Side-chain substitutions in a minibinder designed against a DUF3768 protein

The target is a DUF3768 domain-containing protein from Alphaproteobacteria, with the sequence: MNDAAKIAILNDRARQTFMDCRVVITQGIQSLGETATAEILSAVQSFDAFTADNDPYGEHDFGKIIYAGTDVFWKWDYYDLDFTMHSPDPTDTTVTARVLTIMLAEEY

Its site consists of a strand and the neighbouring helices and loops. The 72-residue minibinder starts from the sequence: MRLMEVLPVLVPDDETAEAVRERARAGLREYGEEDDPPEFAVVFQYPDGSLDLVRLTEAQLEAVEPIIFPVQ

A model of the two together, with the target as the first chain:
Amino acid sequence: MNDAAKIAILNDRARQTFMDCRVVITQGIQSLGETATAEILSAVQSFDAFTADNDPYGEHDFGKIIYAGTDVFWKWDYYDLDFTMHSPDPTDTTVTARVLTIMLAEEY
Amino acid sequence: MRLMEVLPVLVPDDETAEAVRERARAGLREYGEEDDPPEFAVVFQYPDGSLDLVRLTEAQLEAVEPIIFPVQ
């Protein structure tokens, strides 16, 4: 299995559970209120609309959902465990801190 | 821009989620400032996959941590 496929499996598992990662939401998401935020988080967890056009490297590291007419992006970033630089190996969870950011498209 | 951390908590039922909410309210009365802004989004995850959310201040989170993140 190549590295992109390994990354996609790790990203999907973390996104679908919010476990083994940090999840953060931007001010734009917060401003929509608690009900909308919970629905957006649920939609992010259940996202499966990857295509060759929107996910050309097969890493499942970025996606767009539409909530009540508003475009929402979610995106993975990979850091070392100390959060000082990029992860040395995103396929290895023992050296990687995964951060899922959920934001309005206009905040990207 | 201020980021808010989302903290997942698996809950078996509404009674458990309400116990966490009640502990958060008690924690605010004991330790918090009345006008502190919420800084965390605690997300209750139910067995059917549905989510519910409560925004907590740091003081409220400290009060509920022993219930939702037990040591051991």
């Amino acid at each position: 299995m190549n590295d992109a496929a390994k990354i996609a499996i790790l990203n999907d598992r973390a996104r679908q559970t919010f476990m083994d990662c940090r999840v953060v939401i931007t001010q734009g998401i917060q401003s929509l209120g608690e009900t909308a935020t919970a629905e957006i988080l649920s939609a992010v967890q259940s996202f499966d609309a990857f295509t060759a056009d929107n996910d050309p490297y097969g890493e499942h590291d970025f996606g767009k959902i539409i909530y009540a007419g508003t475009d929402v992006f979610w995106k993975w970033d990979y850091y070392d465990l100390d959060f000082t630089m990029h992860s040395p190996d995103p396929t290895d969870t023992t050296v990687t801190a995964r951060v899922l950011t959920i934001m309005l498209a206009e905040e990207y | 821009m201020r980021l808010m951390e989302v903290l997942p908590v698996l809950v078996p039922d509404d009674e458990t989620a309400e116990a966490v909410r009640e502990r958060a309210r008690a924690g605010l009365r004991e330790y918090g400032e009345e006008d502190d802004p919420p800084e965390f989004a605690v997300v209750f995850q139910y067995p059917d996959g549905s989510l519910d959310l409560v925004r907590l201040t740091e003081a409220q989170l400290e009060a509920v941590e022993p219930i939702i993140f037990p040591v051991q």

All structures described here, and all gains, losses and ties in binding, are computed estimates rather than measurements.

In the starting model, M4 and V6 in the binder's first strand form backbone hydrogen bonds with target I25 and V23, and binder E5 makes a salt bridge with target R22. L51, L53 and R55 in the binder's third strand lie along the target helix bearing E34, T37, L41 and S42. Each variant is compared with the parent sequence, meaning the best design up to that point.

The variant combining M4F, V6F and P8G is predicted to bind far less tightly than the parent sequence. These first-strand positions originally cover target residues including F18, V23, I25 and L41, but the variant cannot be placed reliably on the target. The rings may crowd the paired strands, or glycine may loosen the backbone; the effects cannot be separated.

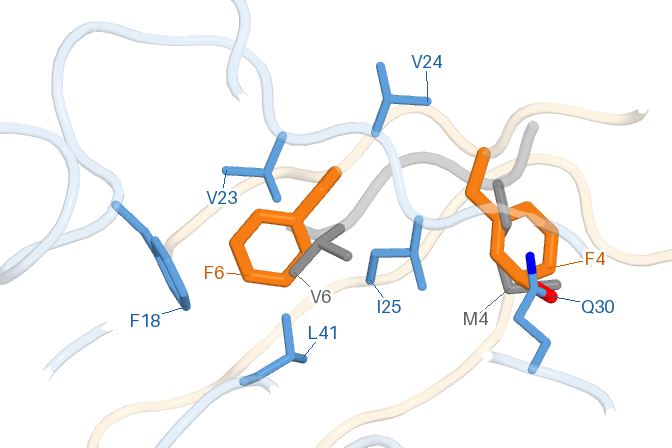
V6F and M4F near target F18, V23, I25 and L41, with old side chains in gray, new ones in orange and target residues in blue. Here and below, any dashes link polar atoms that lie close in one sampled model; the text goes by what most predictions agree on, which may be fewer bonds.

Swapping in R55F is expected to give a stronger binder. In the third strand, arginine forms a salt bridge with target E34. Phenylalanine gives this up but keeps the packing and backbone hydrogen bond with E34 and extends over target Q30 and G33. Glycine leaves the backbone exposed, which plausibly suits a flat ring. Binder L53 also gains target A38, while binder V6 loses target F18. R55F is carried forward.

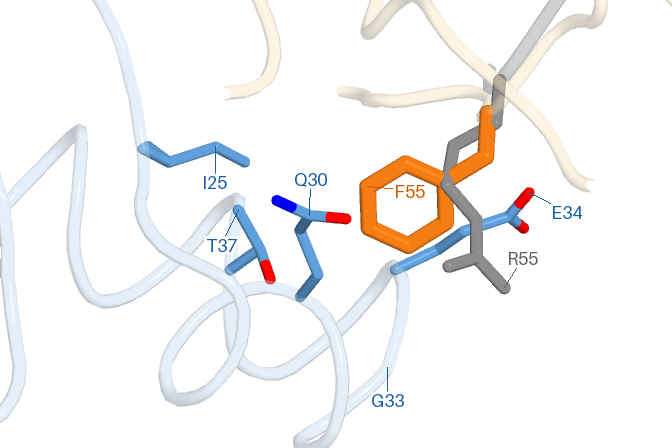
R55F beside target Q30, G33, E34 and T37.

Under M4L, the modelled interface becomes much weaker. Methionine pairs with the backbone of target I25 and rests against I25 and Q30, whereas leucine here holds no lasting contact. The binder shifts, separating its V6 from target L41 and breaking the hydrogen bonds from its Q45 to target T17 and Q45. In this sequence, a conservative substitution appears enough to unsettle the strand pairing.

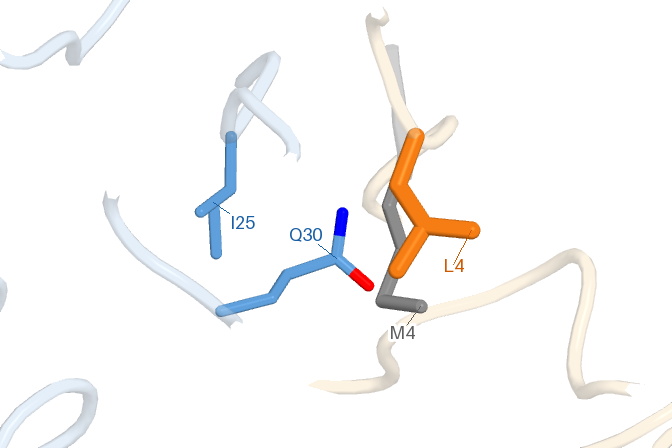
M4L beside target I25 and Q30.

Taken alone, A41G may well leave binding about as tight as in the parent sequence, according to the prediction. This second-strand alanine only grazes target I25, so removing its methyl group probably costs little. Elsewhere, binder V43 replaces V6 against target L41, and binder F55 reaches target I25. Alanine is retained.

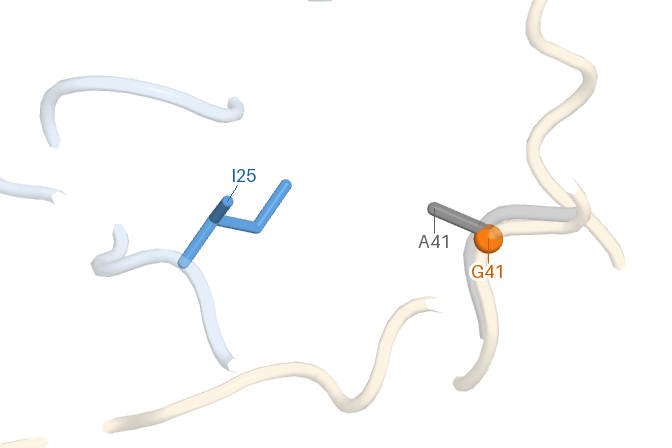
A41G beside target I25.

Swapping in M4L, E15D and Q45R together is predicted to leave a far weaker binder. Leucine again loses the pairing with target I25, and arginine in the second strand fails to replace glutamine's hydrogen bonds to target T17 and Q45. Position 15, in the binder's first helix, has no persistent contact with either side chain. The binder shifts as it does with M4L alone, so the loss cannot be assigned to the other substitutions.

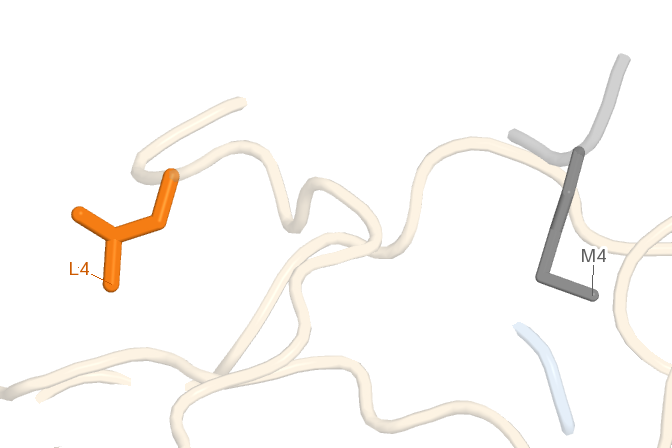
M4L with the old binder laid onto the new pose, where no target residue is close enough to be drawn.

Under M4L, E15D and P38H, the computed interface becomes stronger. Binder L4 now keeps the backbone bond to target I25 and fits against I25, Q27 and Q30. In a binder loop, H38 makes a hydrogen bond to target Q30 where proline has no steady contact, and binder R21 gains a salt bridge with target E34. Binder D15 stays out of the interface. The histidine may stabilise a pose that accommodates leucine, although P38H is not tested by itself. All three substitutions enter the parent sequence.

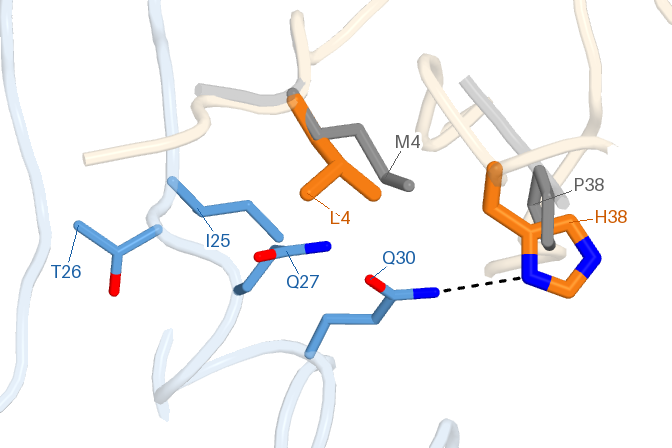
M4L and P38H near target I25, T26, Q27 and Q30.

On its own, F55I is predicted to make binding less tight. The phenylalanine ring spans target Q30, G33, E34 and T37, but isoleucine reaches only E34. The links from binder R2, R21 and H38 to the target also lapse. Hydrophobic character alone seems insufficient here without the breadth of the ring.

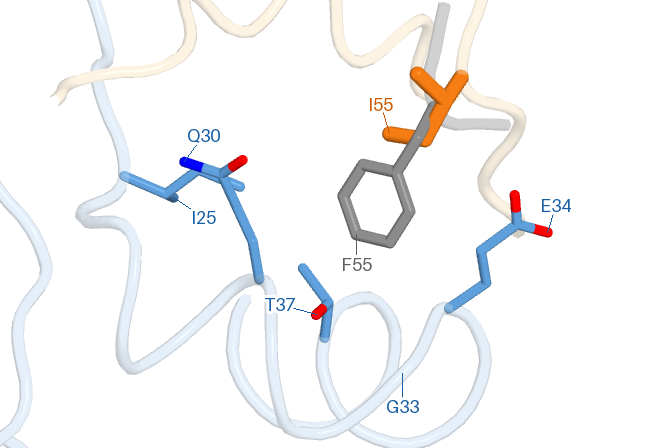
F55I beside target Q30, G33, E34 and T37.

Swapping in L53K is expected to produce a much weaker binder. This third-strand leucine sits against target E34, T37 and A38, and the lysine variant yields no dependable arrangement of the complex. Although target E34 offers an opposite charge nearby, the cost of placing a charged group in a packed position probably outweighs it.

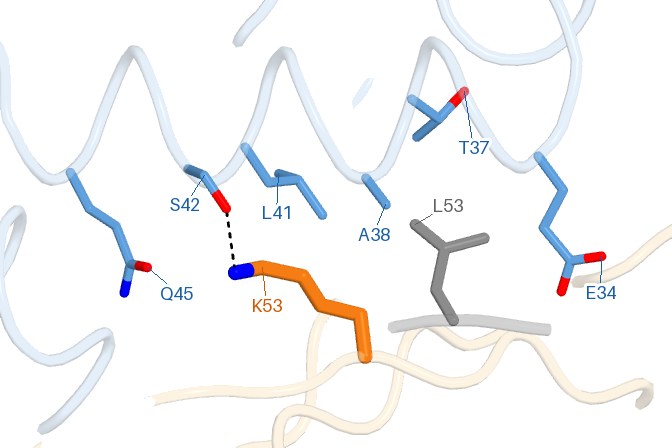
L53K near target E34, T37, A38 and L41.

Under L4M, which restores the starting residue, the predicted interface becomes weaker. Methionine preserves the backbone bond to target I25 and the packing against I25 and Q30, but misses Q27. Binder R21 and H38 also lose their bonds to target E34 and Q30. The preference at position 4 thus appears to depend on the surrounding sequence, with leucine favored only in the background carrying both D15 and H38.

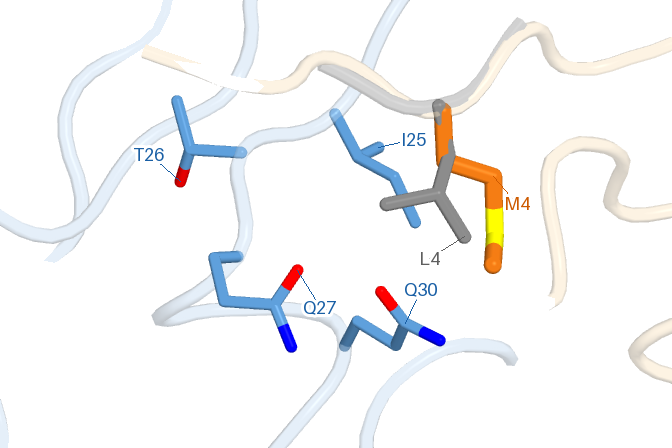
L4M beside target I25, Q27 and Q30.

The variant carrying E5S, A41Q and F55R is computed to bind far less tightly than the parent sequence. Serine removes the first strand's salt bridge with target R22, glutamine merely brushes target I25 and Q30, and arginine gives up the ring's contacts with target G33 and T37. Binder L4 also stops packing against target I25. F55R reverses an earlier gain and probably contributes, but its share of the loss is unknown.

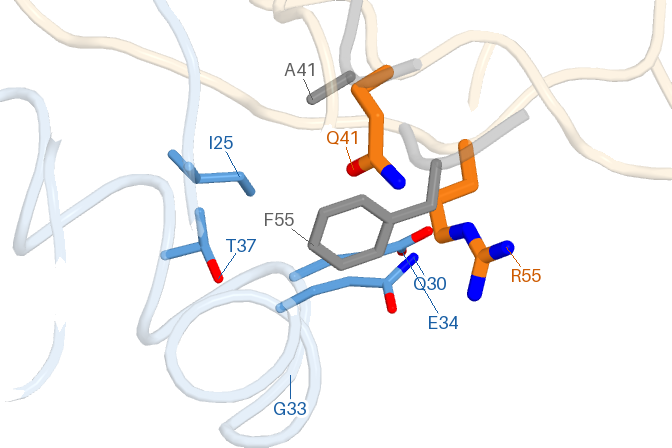
F55R and A41Q near target I25, Q30, G33, E34 and T37.

Introducing L3I, V6E and F55W is predicted to leave a far weaker binder. In the parent sequence, L3 lies over target V24 and T26, V6 meets target F18, V23 and I25, and F55 covers the surface around target G33. No trustworthy pose emerges for the variant. Glutamate in a nonpolar patch is a likely cause, although the branched isoleucine or larger tryptophan could also interfere.

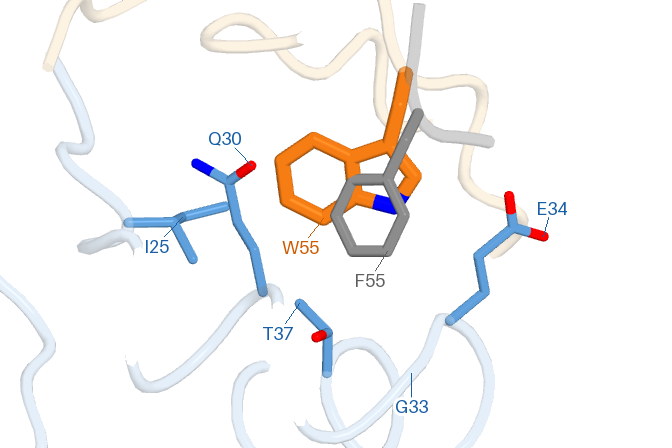
F55W beside target Q30, G33, E34 and T37.

Under L3Y, the modelled interface is neither clearly stronger nor weaker. Tyrosine keeps leucine's contacts with target V24 and T26 and adds T101, while binder V6 loses its packing against target I25. This first-strand position seems to have room for a ring without benefiting from it, and leucine stays.

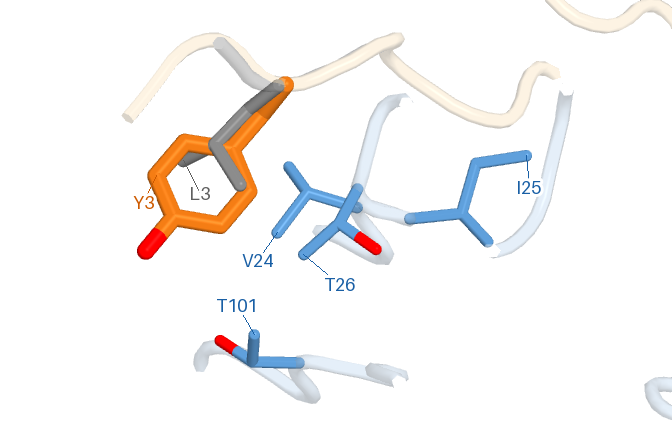
L3Y beside target V24, T26 and T101.

Taken alone, the V43L variant is predicted to bind more tightly than the parent sequence. From the second strand, valine scarcely reaches target L41, whereas the longer leucine packs against both F18 and L41. Better filling of this hydrophobic patch apparently outweighs the loss of binder P8's contact with target F18 and of binder Q45's hydrogen bonds. V43L is carried forward.

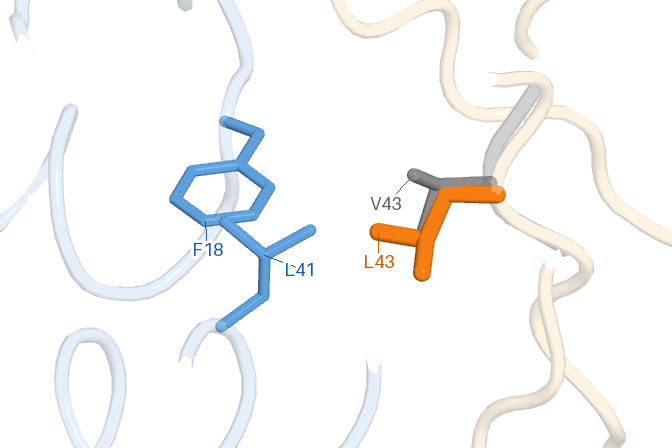
V43L beside target F18 and L41.

Swapping in V6E, L53H and V54H is expected to make the binder much weaker. Binder V6 normally sits against target V23, I25 and L41. In the third strand, L53 meets target E34, T37 and A38, and V54 only skims E34. The variant has no reliable placement, so its contacts cannot be read. Polar groups at packed positions 6 and 53 are plausible causes, but neither is isolated here.

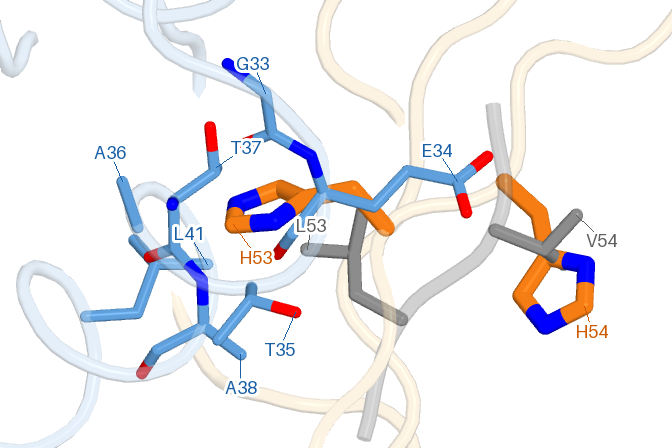
L53H and V54H, with the variant laid onto the earlier design's pose, near target E34, T37, A38 and L41.

Under L3I, L4Q and L51N, the computed interface becomes far weaker. Isoleucine keeps target V24 but loses T26, glutamine keeps the backbone bond to target I25 but no longer packs against it, and asparagine loses target S42. Binder R21, H38 and L43 shed contacts as well. The combined result suggests that backbone pairing needs the support of nonpolar side chains.

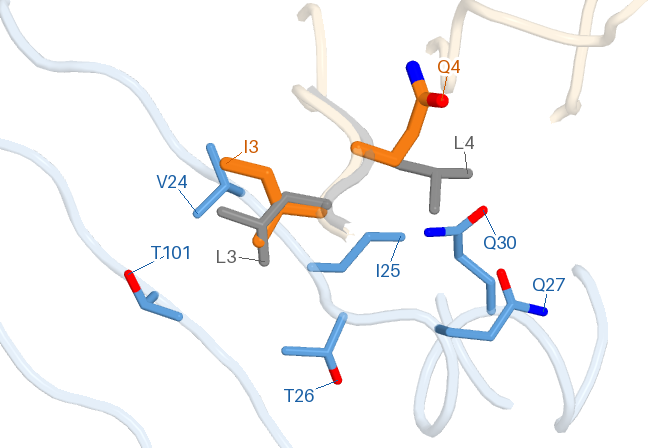
L4Q and L3I near target V24, I25, T26, Q27 and Q30.

By itself, M1E is predicted to make binding far less tight. The binder's N-terminal methionine rests on target T26, while glutamate there lies close to target E107, where the like charges probably repel. Binder R2, Q45 and L51 gain contacts, but R2 leaves target Q27, and the polar links from binder R21 and H38 disappear.

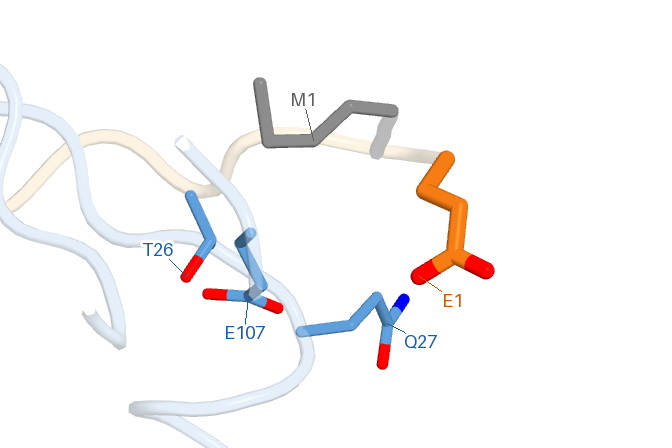
M1E near target T26, Q27 and E107.

Swapping in L51V is expected to leave a weaker binder. Leucine extends from the third strand to target S42, whereas valine makes only a glancing contact with target A38. Binder L43 loses target L41, and binder R21 loses its salt bridge. Valine appears too short to span the gap to the helix.

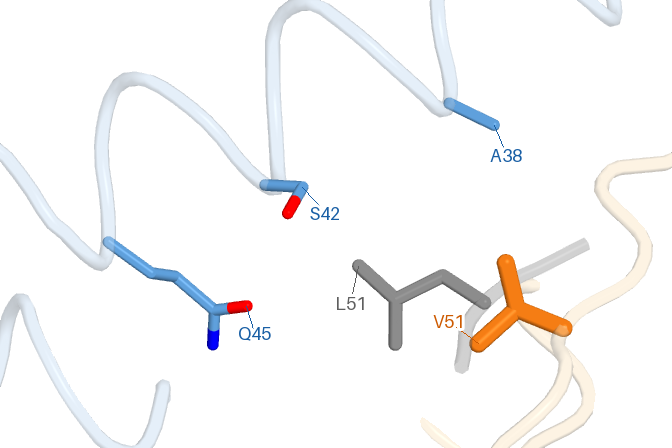
L51V beside target A38, S42 and Q45.

Under L43I, the predicted interface becomes weaker. Isoleucine retains target L41 but loses F18, and new contacts from binder P8 and L51 to that patch do not compensate. Like the original valine, isoleucine branches next to the backbone, which suggests that reaching target F18 requires bulk farther along the side chain.

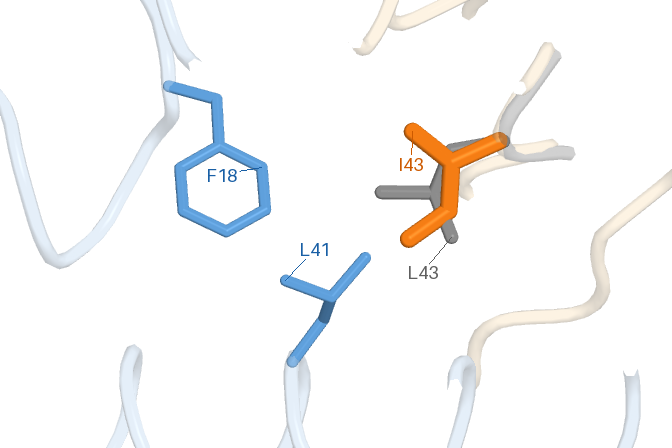
L43I beside target F18 and L41.

Taken alone, the L53I variant is computed to bind less tightly than the parent sequence. Both side chains lie against target E34, T37 and A38, so the contacts do not explain the difference. Leucine is retained.

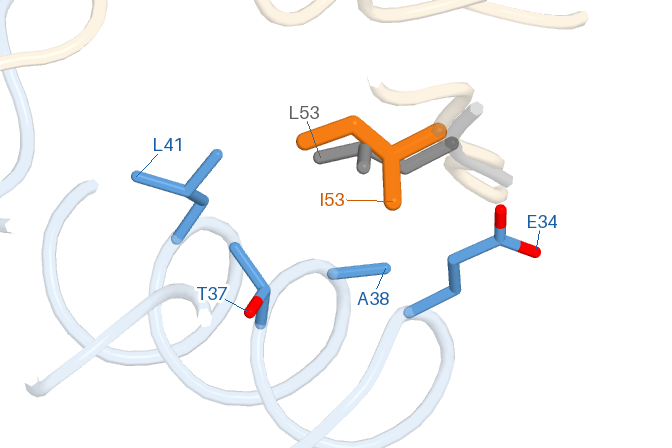
L53I beside target E34, T37, A38 and L41.

The best design overall carries M4L, E15D, P38H, V43L and R55F. Its interface is modelled with confidence, and it is predicted to bind far better than the starting design. Its sequence is: MRLLEVLPVLVPDDDTAEAVRERARAGLREYGEEDDPHEFAVLFQYPDGSLDLVFLTEAQLEAVEPIIFPVQ

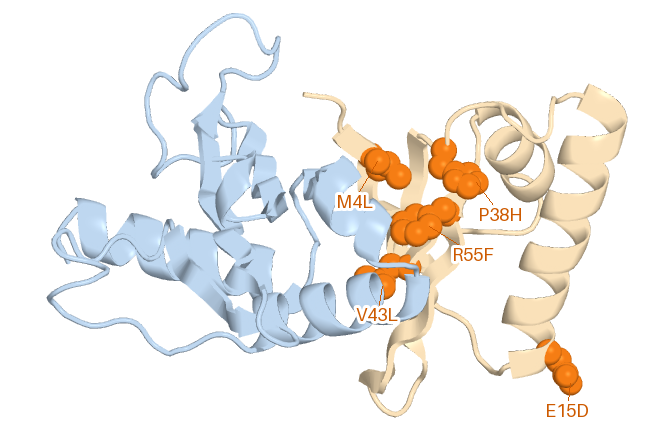
The whole final complex, with the target in pale blue, the binder in pale orange and side chains that differ from the start as orange spheres.

For this target, the predictions favor a binder strand that pairs with target V23 and I25 and has nonpolar side chains at positions 4 and 6. Valine serves at 6, while leucine at 4 is preferred to methionine only alongside D15 and H38. Binder position 3 accepts leucine or tyrosine. The other strands do best with leucine at 43 against target F18 and L41, leucines at 51 and 53 along the target helix, and phenylalanine at 55 across target Q30, G33, E34 and T37. Around this packing, binder E5, R21 and H38 supply polar links to target R22, E34 and Q30, respectively, although their individual contributions are untested.

The predictions disfavor a negative charge at binder position 1 near target E107, lysine at 53, and the β-branched residues tried at 43, 51, 53 and 55. Combinations that place phenylalanine or glutamate at binder position 6, or phenylalanine or glutamine at 4, also fare poorly. Across the packed surface, the models favor nonpolar side chains whose length and branching match the space available.